User: Which surface of the target does this nanobody cover? The target is an OmpA family protein from Lampropedia puyangensis, possibly a single domain of it.

Target: MALENEGFSFTDDGMQLDLSGRILFDLNSSDVDLDTRHRIKKITTMFLEIGIDRIRLDGHTDDTGDARYNEALSKRRADAVAQLMVEDGYPANAIQTRGLGSQKPVARNNSSEGRASNRRVTVIVGAME

Starting nanobody: QVQLVESGGGLVQAGGTLKLSCAASGSLSSFNALAWYRQAPGKQRELVASILNGRIMTYADSVKGRFTISKDNAENTLYLRMNSLKPEDTAVYYCKAIRLTPDDLYDYWGQGTQVTVSS

Backbone model:
């Protein structure tokens, strides 16, 4: 049985798609593995089919390493996902990307599992700015 | 495995109202996205309205202000209330449901219900 309430929460910035475990990255990497590539294509197809016309991608890192490096890495992660969505047909002008470094963890950084969960890209739907 | 069945279509005069229902065999609350589409004769299927995780995301420009999408989890049914119907609304109306799981994304279509609006 699929897990209930996997998906969305409301934030001040809009409705965040919580793809927990779905758009994750290895340490120091912005590469997208094959399984994640397939998920990105399916998410992109869903957005096009249900008429989502504007999204923001927020890249994140864990809390290890230099803050300026992490901001840049997190931006590269968001840009990598955006590029794949555009390749799958999403309008480039409908995607905004941001690199947030380690500023917004979803799990504690004191375990390897928590750090892995923080190395991610999140999708914000309905961001009006 | 999941079955969606539309009902509530029919013949109505211009200016009239219809309420379409889409009954689901599985729990409607397990779907992340729900939508109504329509296909007029000789045309491609087009999105009419959609809900993502309980929030209405869009209406087609041609139906804004006239149609309302909603769902009732207790009745396990997705609705489309259509007011001020026009002949241009004549089409087969389909519901669609999408479930997002950690591993994949699954979609399901209903078989459609005919709406005919006479002038």
């Amino acid at each position: 049985m699929a897990l209930e309430n996997e998906g969305f929460s409301f934030t001040d910035d809009g409705m965040q798609l919580d793809l927990s475990g779905r758009i994750l990255f290895d340490l120091n990497s912005s590469d997208v593995d094959l399984d994640t590539r397939h998920r990105i294509k399916k998410i992109t197809t869903m957005f096009l089919e249900i008429g989502i016309d504007r999204i923001r991608l927020d890249g994140h890192t864990d809390d290890t390493g230099d803050a300026r490096y992490n901001e840049a890495l997190s931006k590269r992660r968001a840009d990598a996902v955006a590029q794949l969505m555009v390749e799958d047909g999403y309008p480039a002008n409908a995607i905004q990307t941001r690199g947030l470094g380690s500023q917004k963890p979803v799990a504690r950084n004191n375990s390897s599992e928590g750090r892995a969960s923080n190395r991610r890209v999140t999708v914000i739907v309905g961001a009006m700015e | 495995q999941v079955q969606l069945v539309e009902s509530g279509g029919g013949l109505v005069q211009a200016g009239g109202t219809l309420k379409l229902s889409c009954a689901a065999s599985g729990s409607l609350s397990s779907f992340n996205a729900l939508a109504w589409y329509r296909q007029a004769p000789g045309k491609q299927r087009e999105l009419v309205a959609s809900i993502l995780n309980g929030r209405i995301m869009t209406y087609a420009d041609s139906v804004k202000g006239r149609f309302t999408i909603s769902k009732d989890n207790a009745e396990n049914t997705l609705y489309l209330r259509m007011n001020s119907l026009k002949p241009e609304d004549t089409a087969v109306y389909y519901c669609k449901a999408i479930r997002l799981t950690p591993d994949d994304l699954y979609d399901y279509w209903g078989q459609g219900t005919q709406v005919t609006v006479s002038s």

Reply: It covers a helix bearing the target's K42, M46, E49 and I50, along with neighbouring strands bearing F8, F10, M15 and V125. Numbering is sequential along each chain, with no antibody scheme applied. All structures and binding outcomes here are computed, not measured.

User: The starting nanobody is the working design. Categorise N32D+L52F: affinity-enhancing, affinity-reducing or affinity-neutral.

Reply: Affinity-neutral, as predicted. In CDR1, N32 hydrogen-bonds to the backbone of target E6, whereas aspartate only grazes that residue. In CDR2, phenylalanine at 52 trades target F8 for M46 and I52 as the pose shifts. The gains and losses may cancel.

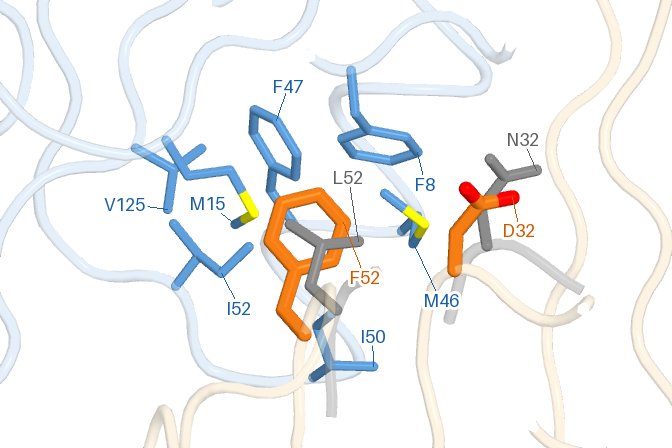
N32D+L52F near target F8, M15, M46 and I50, with old side chains gray, new ones orange and target residues blue. In every panel, a dashed line is a polar contact in that particular model; some don't hold up in repeat predictions, and the text doesn't count them.

User: Would ordering L52F alone give me a better binder?

Reply: No, an equivalent one is expected. Binder L52 already nestles against target F8, M15, I50 and V125. The ring keeps these and adds M46, F47 and I52, so leucine seems to fill this hydrophobic patch well enough. The working design stays.

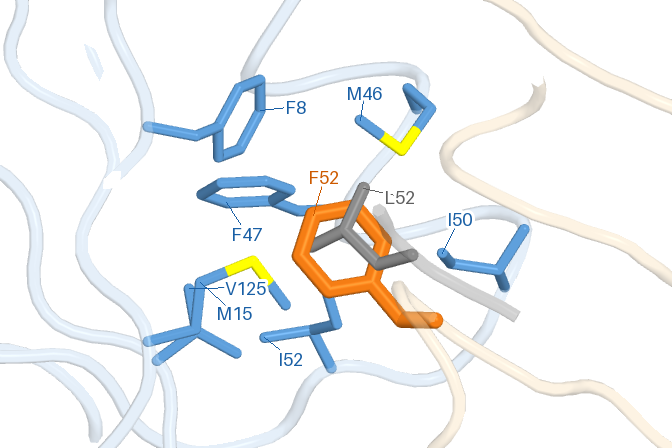
L52F among target F8, M15, M46, F47, I50, I52 and V125.

User: Thinking about I98F. Worth it?

Reply: Probably, yes: a gain in binding is predicted. In CDR3, I98 rests on target M46, while phenylalanine also reaches E49 and I50. The broad ring likely covers more of the helix's nonpolar surface. I98F joins the working design.

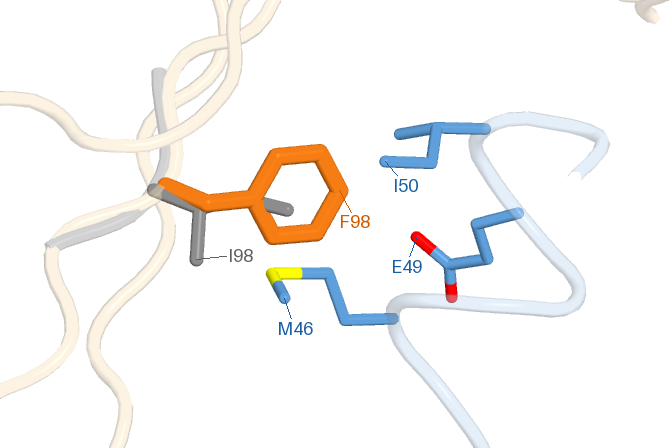
I98F beside target M46, E49 and I50.

User: Say whether F31S+F98P raises binding.

Reply: It doesn't; predicted binding falls sharply, and no reliable pose emerges. In CDR1, F31 only brushes target E4, while F98 lies across M46, E49 and I50. Proline would remove that ring and constrain CDR3, but F31S could also contribute, perhaps by unsettling CDR1.

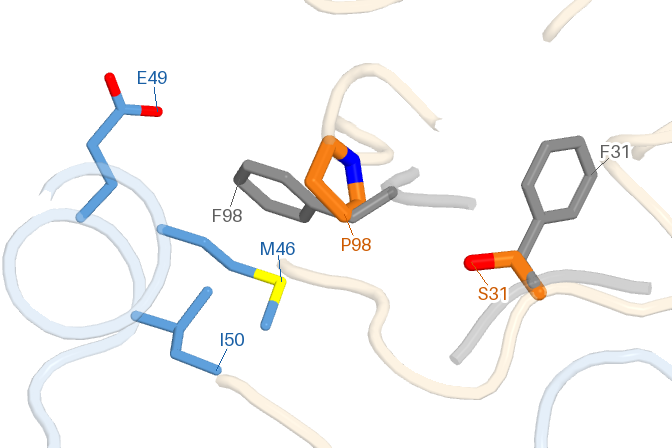
F31S+F98P laid onto the earlier pose, with target M46, E49 and I50.

User: Is the L105F variant a poorer binder than the working design?

Reply: Yes, it is modelled as poorer. Either side chain at this CDR3 position lies against target K42 and M46, though binder D104 stops packing on K42. The ring finds no new partner and may fit awkwardly, but the contacts explain little.

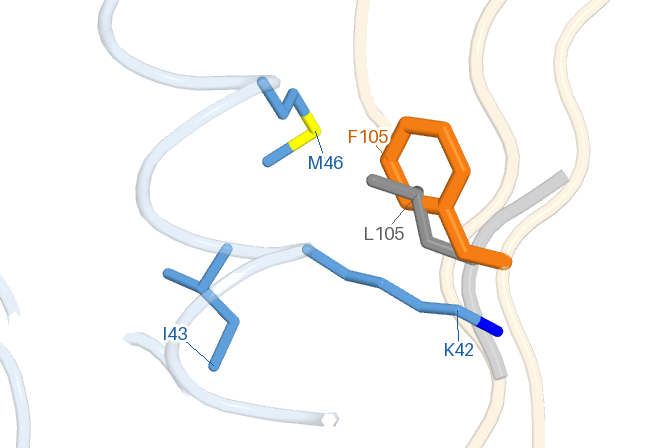
L105F beside target K42, I43 and M46.

User: Could you check whether N32Y gives the target a stronger partner?

Reply: No, a weaker one is predicted. In the working design, N32 sits against target F8. Tyrosine adds G7, L17 and M46, while binder N53 loses touch with target M15. Despite its wider reach, the ring may crowd neighbouring CDR2.

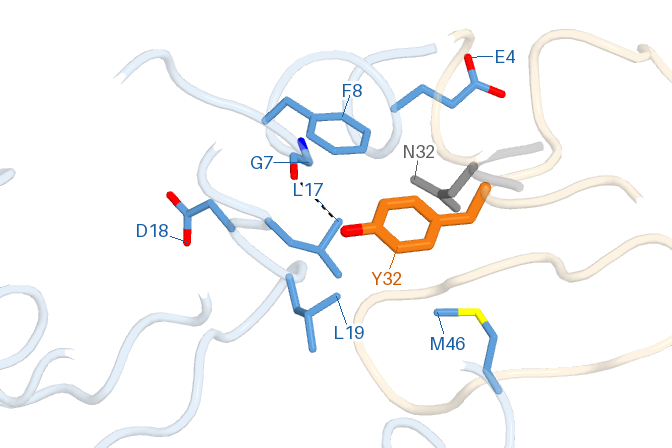
N32Y near target G7, F8, L17 and M46.

User: How would you categorise S50T+Y59F?

Reply: Strongly affinity-reducing in the prediction. Binder S50, in CDR2, touches target I50 and hydrogen-bonds to its backbone; threonine keeps only the packing. The pose shifts, and framework Y37 loses its hydrogen bond to the backbone of target E49. CDR2 position 59 has no stable contact either way, so I suspect threonine's extra methyl, though the two substitutions aren't separated.

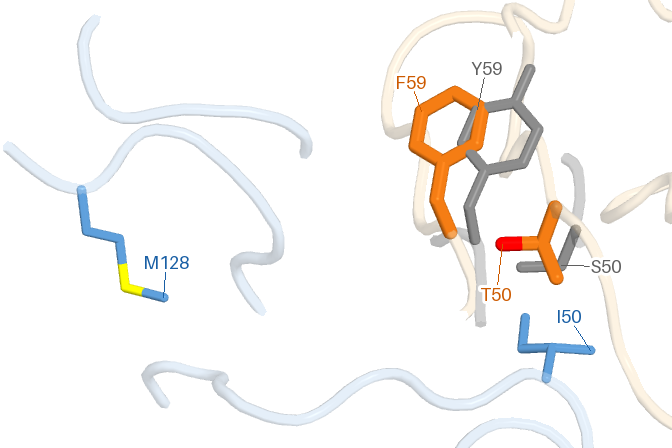
S50T+Y59F with target I50 and M128.

User: Would ordering D103E get me a better binder than I have now?

Reply: No, the predictions make it equivalent. Both acids at this CDR3 position merely skim target R39, so the extra length appears to offer nothing.

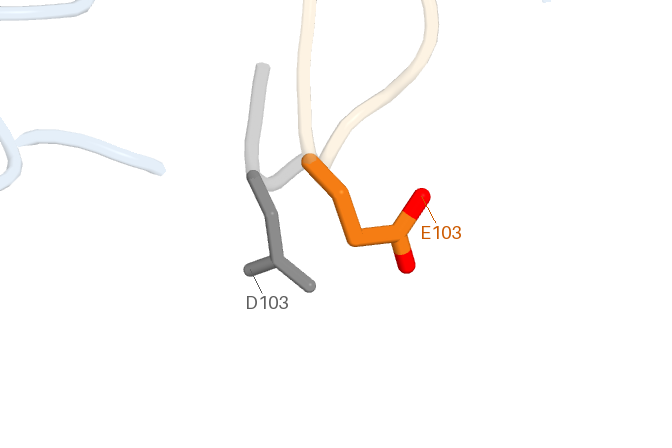
D103E, with no target residue near enough to draw.

User: What about L52I? Worth trying?

Reply: Probably not; binding is predicted to fall steeply. Isoleucine keeps target F8, M15 and I50, but exchanges V125 for the target's I52. That small change hardly explains such a drop. Since leucine and phenylalanine both fit, branching next to the backbone may be the problem.

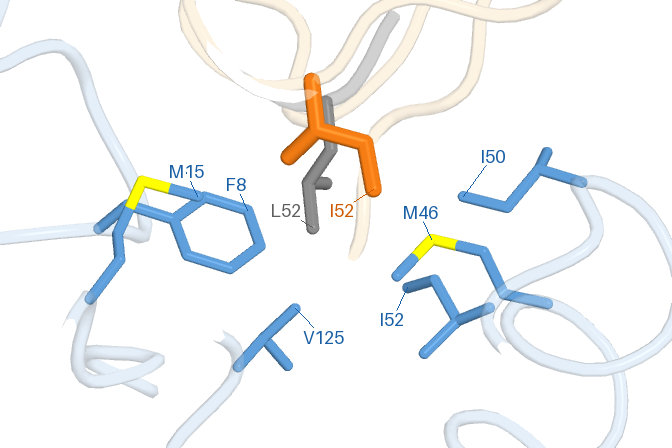
L52I among target F8, M15, I50, I52 and V125.

User: Does S30G+D107P raise binding?

Reply: It doesn't; it lowers computed binding. In CDR1, S30 grazes target L3 and E4, while glycine makes a backbone hydrogen bond to E6. In CDR3, proline removes D107's negative charge from beside target E49 and makes no lasting contact. Both look helpful, so the contacts don't explain the loss; altered loop flexibility might.

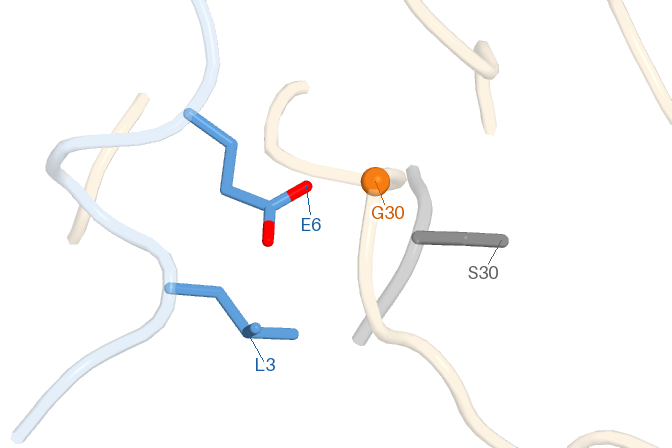
S30G near target L3 and E6.

User: Is the S50N candidate poorer than the working design?

Reply: Yes, far poorer by prediction, with no dependable pose. Serine's hydrogen bond to the backbone of target I50 probably needs a close approach that leaves no room for asparagine. That would also fit the threonine candidate.

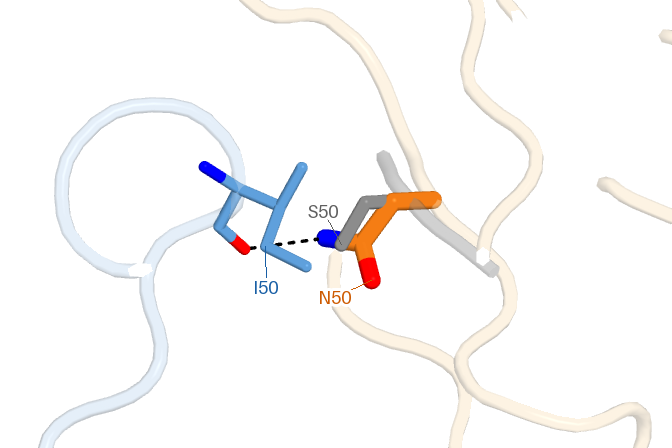
S50N beside target I50.

User: Check whether S30V+N32L makes a stronger partner for the target.

Reply: No, a comparable one is expected. Valine gives up S30's faint contacts, while leucine at 32 keeps target F8 and adds L17 and M46. Binder I56 gains target M15 and V125, but binder A33 loses I50 and F98 loses E49. Packing seems to be redistributed without net benefit.

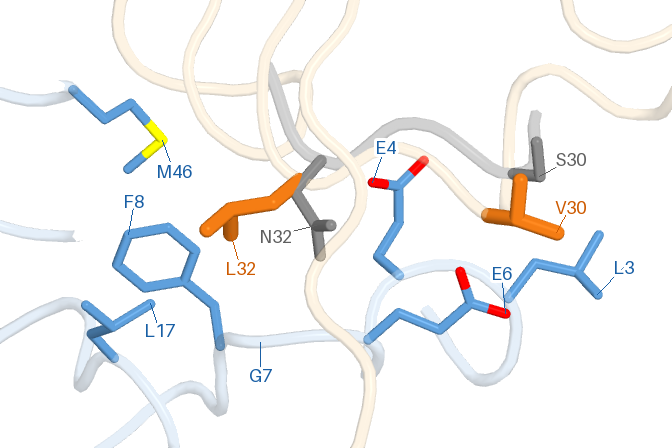
S30V+N32L near target L3, F8, L17 and M46.

User: Which category does R55T fall into?

Reply: It is predicted to be affinity-neutral. Arginine and threonine at this CDR2 position both lean on target F10, suggesting the charge is dispensable. The pose shifts, and binder T58 gains a hydrogen bond to the backbone of target I50, while D104 stops packing on target K42.

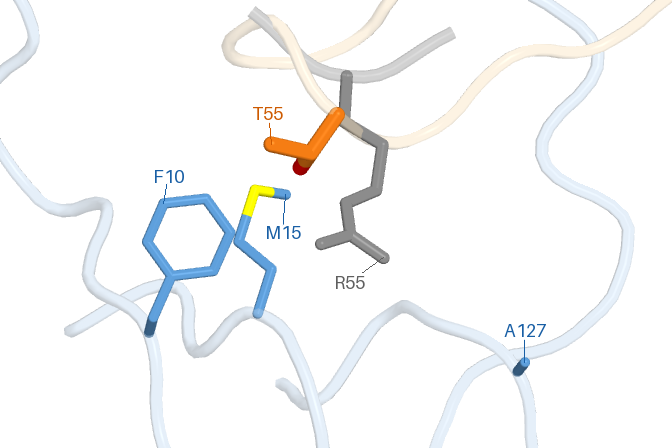
R55T near target F10, M15 and A127.

User: If I order A33Y, do I get a better binder?

Reply: No, a much worse one is predicted, and the complex cannot be placed with confidence. In CDR1, A33 sits directly against target I50, where a tyrosine ring probably has no space.

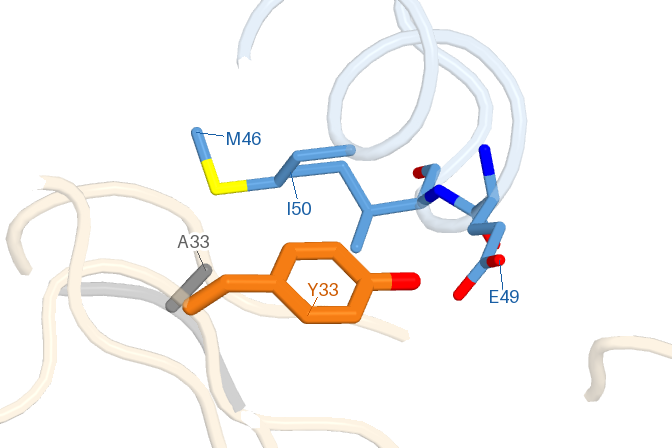
A33Y laid onto the earlier pose, with target M46, E49 and I50.

User: Thinking about S30Y+N53G. Is it worth it?

Reply: Probably, yes: a large gain is predicted. Tyrosine at 30 only brushes target M1 and L3. In CDR2, N53 packs against target F8 and M15, whereas glycine lightly touches those and N5, E6 and F10. The pose shifts: binder N32 moves from target F8 to M46, L52 gains target I52, and I56 gains M15. Glycine may let CDR2 settle more snugly, but neither substitution can take the credit alone. Both join the working design.

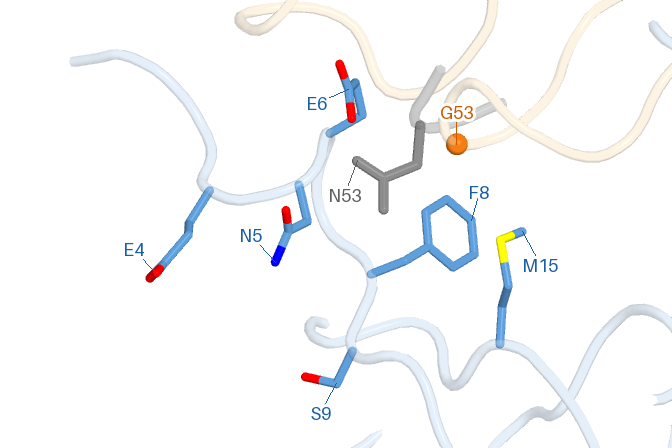
N53G near target N5, E6, F8 and M15.

User: Say whether G53R raises binding.

Reply: It doesn't; modelled binding drops heavily. Arginine replaces glycine's light touches with a hydrogen bond to target N5 and packing on N5, F8 and M15. However, framework K71 loses its salt bridge to target E6, N73 loses its hydrogen bond to E6, and N32 leaves target M46. The long side chain likely props this edge of the interface open.

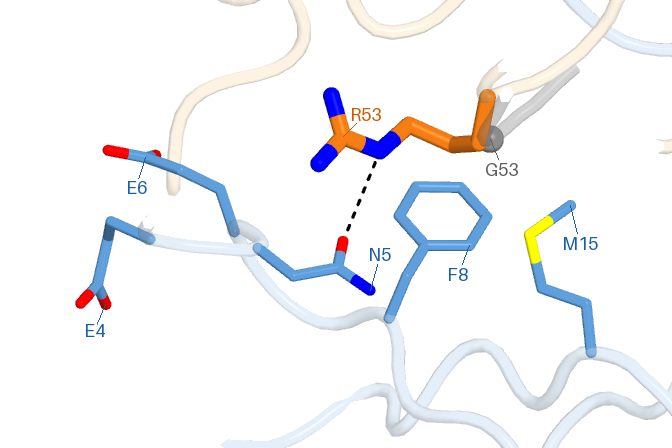
G53R near target N5, E6, F8 and M15.

User: Which design comes out best overall?

Reply: The one carrying S30Y+N53G+I98F. It is predicted to bind far better than the start, with a confidently modelled interface.

Final nanobody: QVQLVESGGGLVQAGGTLKLSCAASGSLSYFNALAWYRQAPGKQRELVASILGGRIMTYADSVKGRFTISKDNAENTLYLRMNSLKPEDTAVYYCKAFRLTPDDLYDYWGQGTQVTVSS

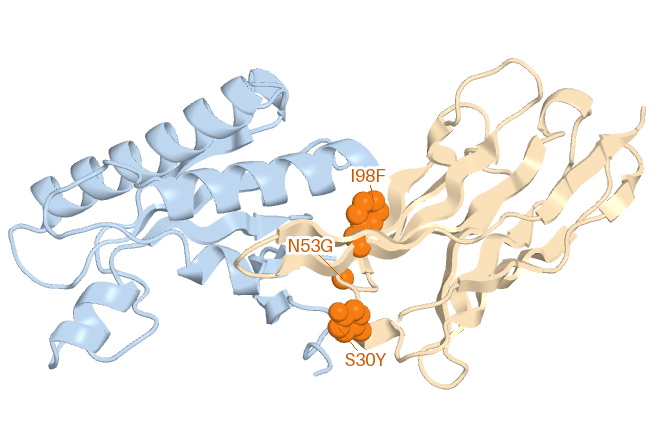
The final complex, with the target pale blue, the binder pale orange and side chains differing from the start as orange spheres.

User: So what does this target want from a binder?

Reply: The predictions favor hydrophobic cover of its helix and adjoining strands. On the helix, that means an aromatic ring at binder position 98, over target M46, E49 and I50, with leucines at 100 and 105 against K42 and M46. For the patch around target F8, M15 and V125, leucine or phenylalanine suits position 52. Next to target I50, binder A33 and S50 are best kept small. Glycine is favored at 53, though its gain appears only together with Y30.

Polar contacts surround this core. Binder S50 and T58 hydrogen-bond to the backbone of target I50, and Y37 to that of E49. Binder K96, D104 and K71 form salt bridges with target E49, K42 and E6, respectively. Positions 55 and 103 tolerate the substitutions tried.

The predictions argue against tyrosine at 32 or 33, larger residues at 50, isoleucine at 52, arginine at 53 and phenylalanine at 105. Candidates with proline at 98 or 107 also fare worse, though each carries a second substitution. Touching more of this target does not by itself improve predicted binding; the side chain also has to suit the space available.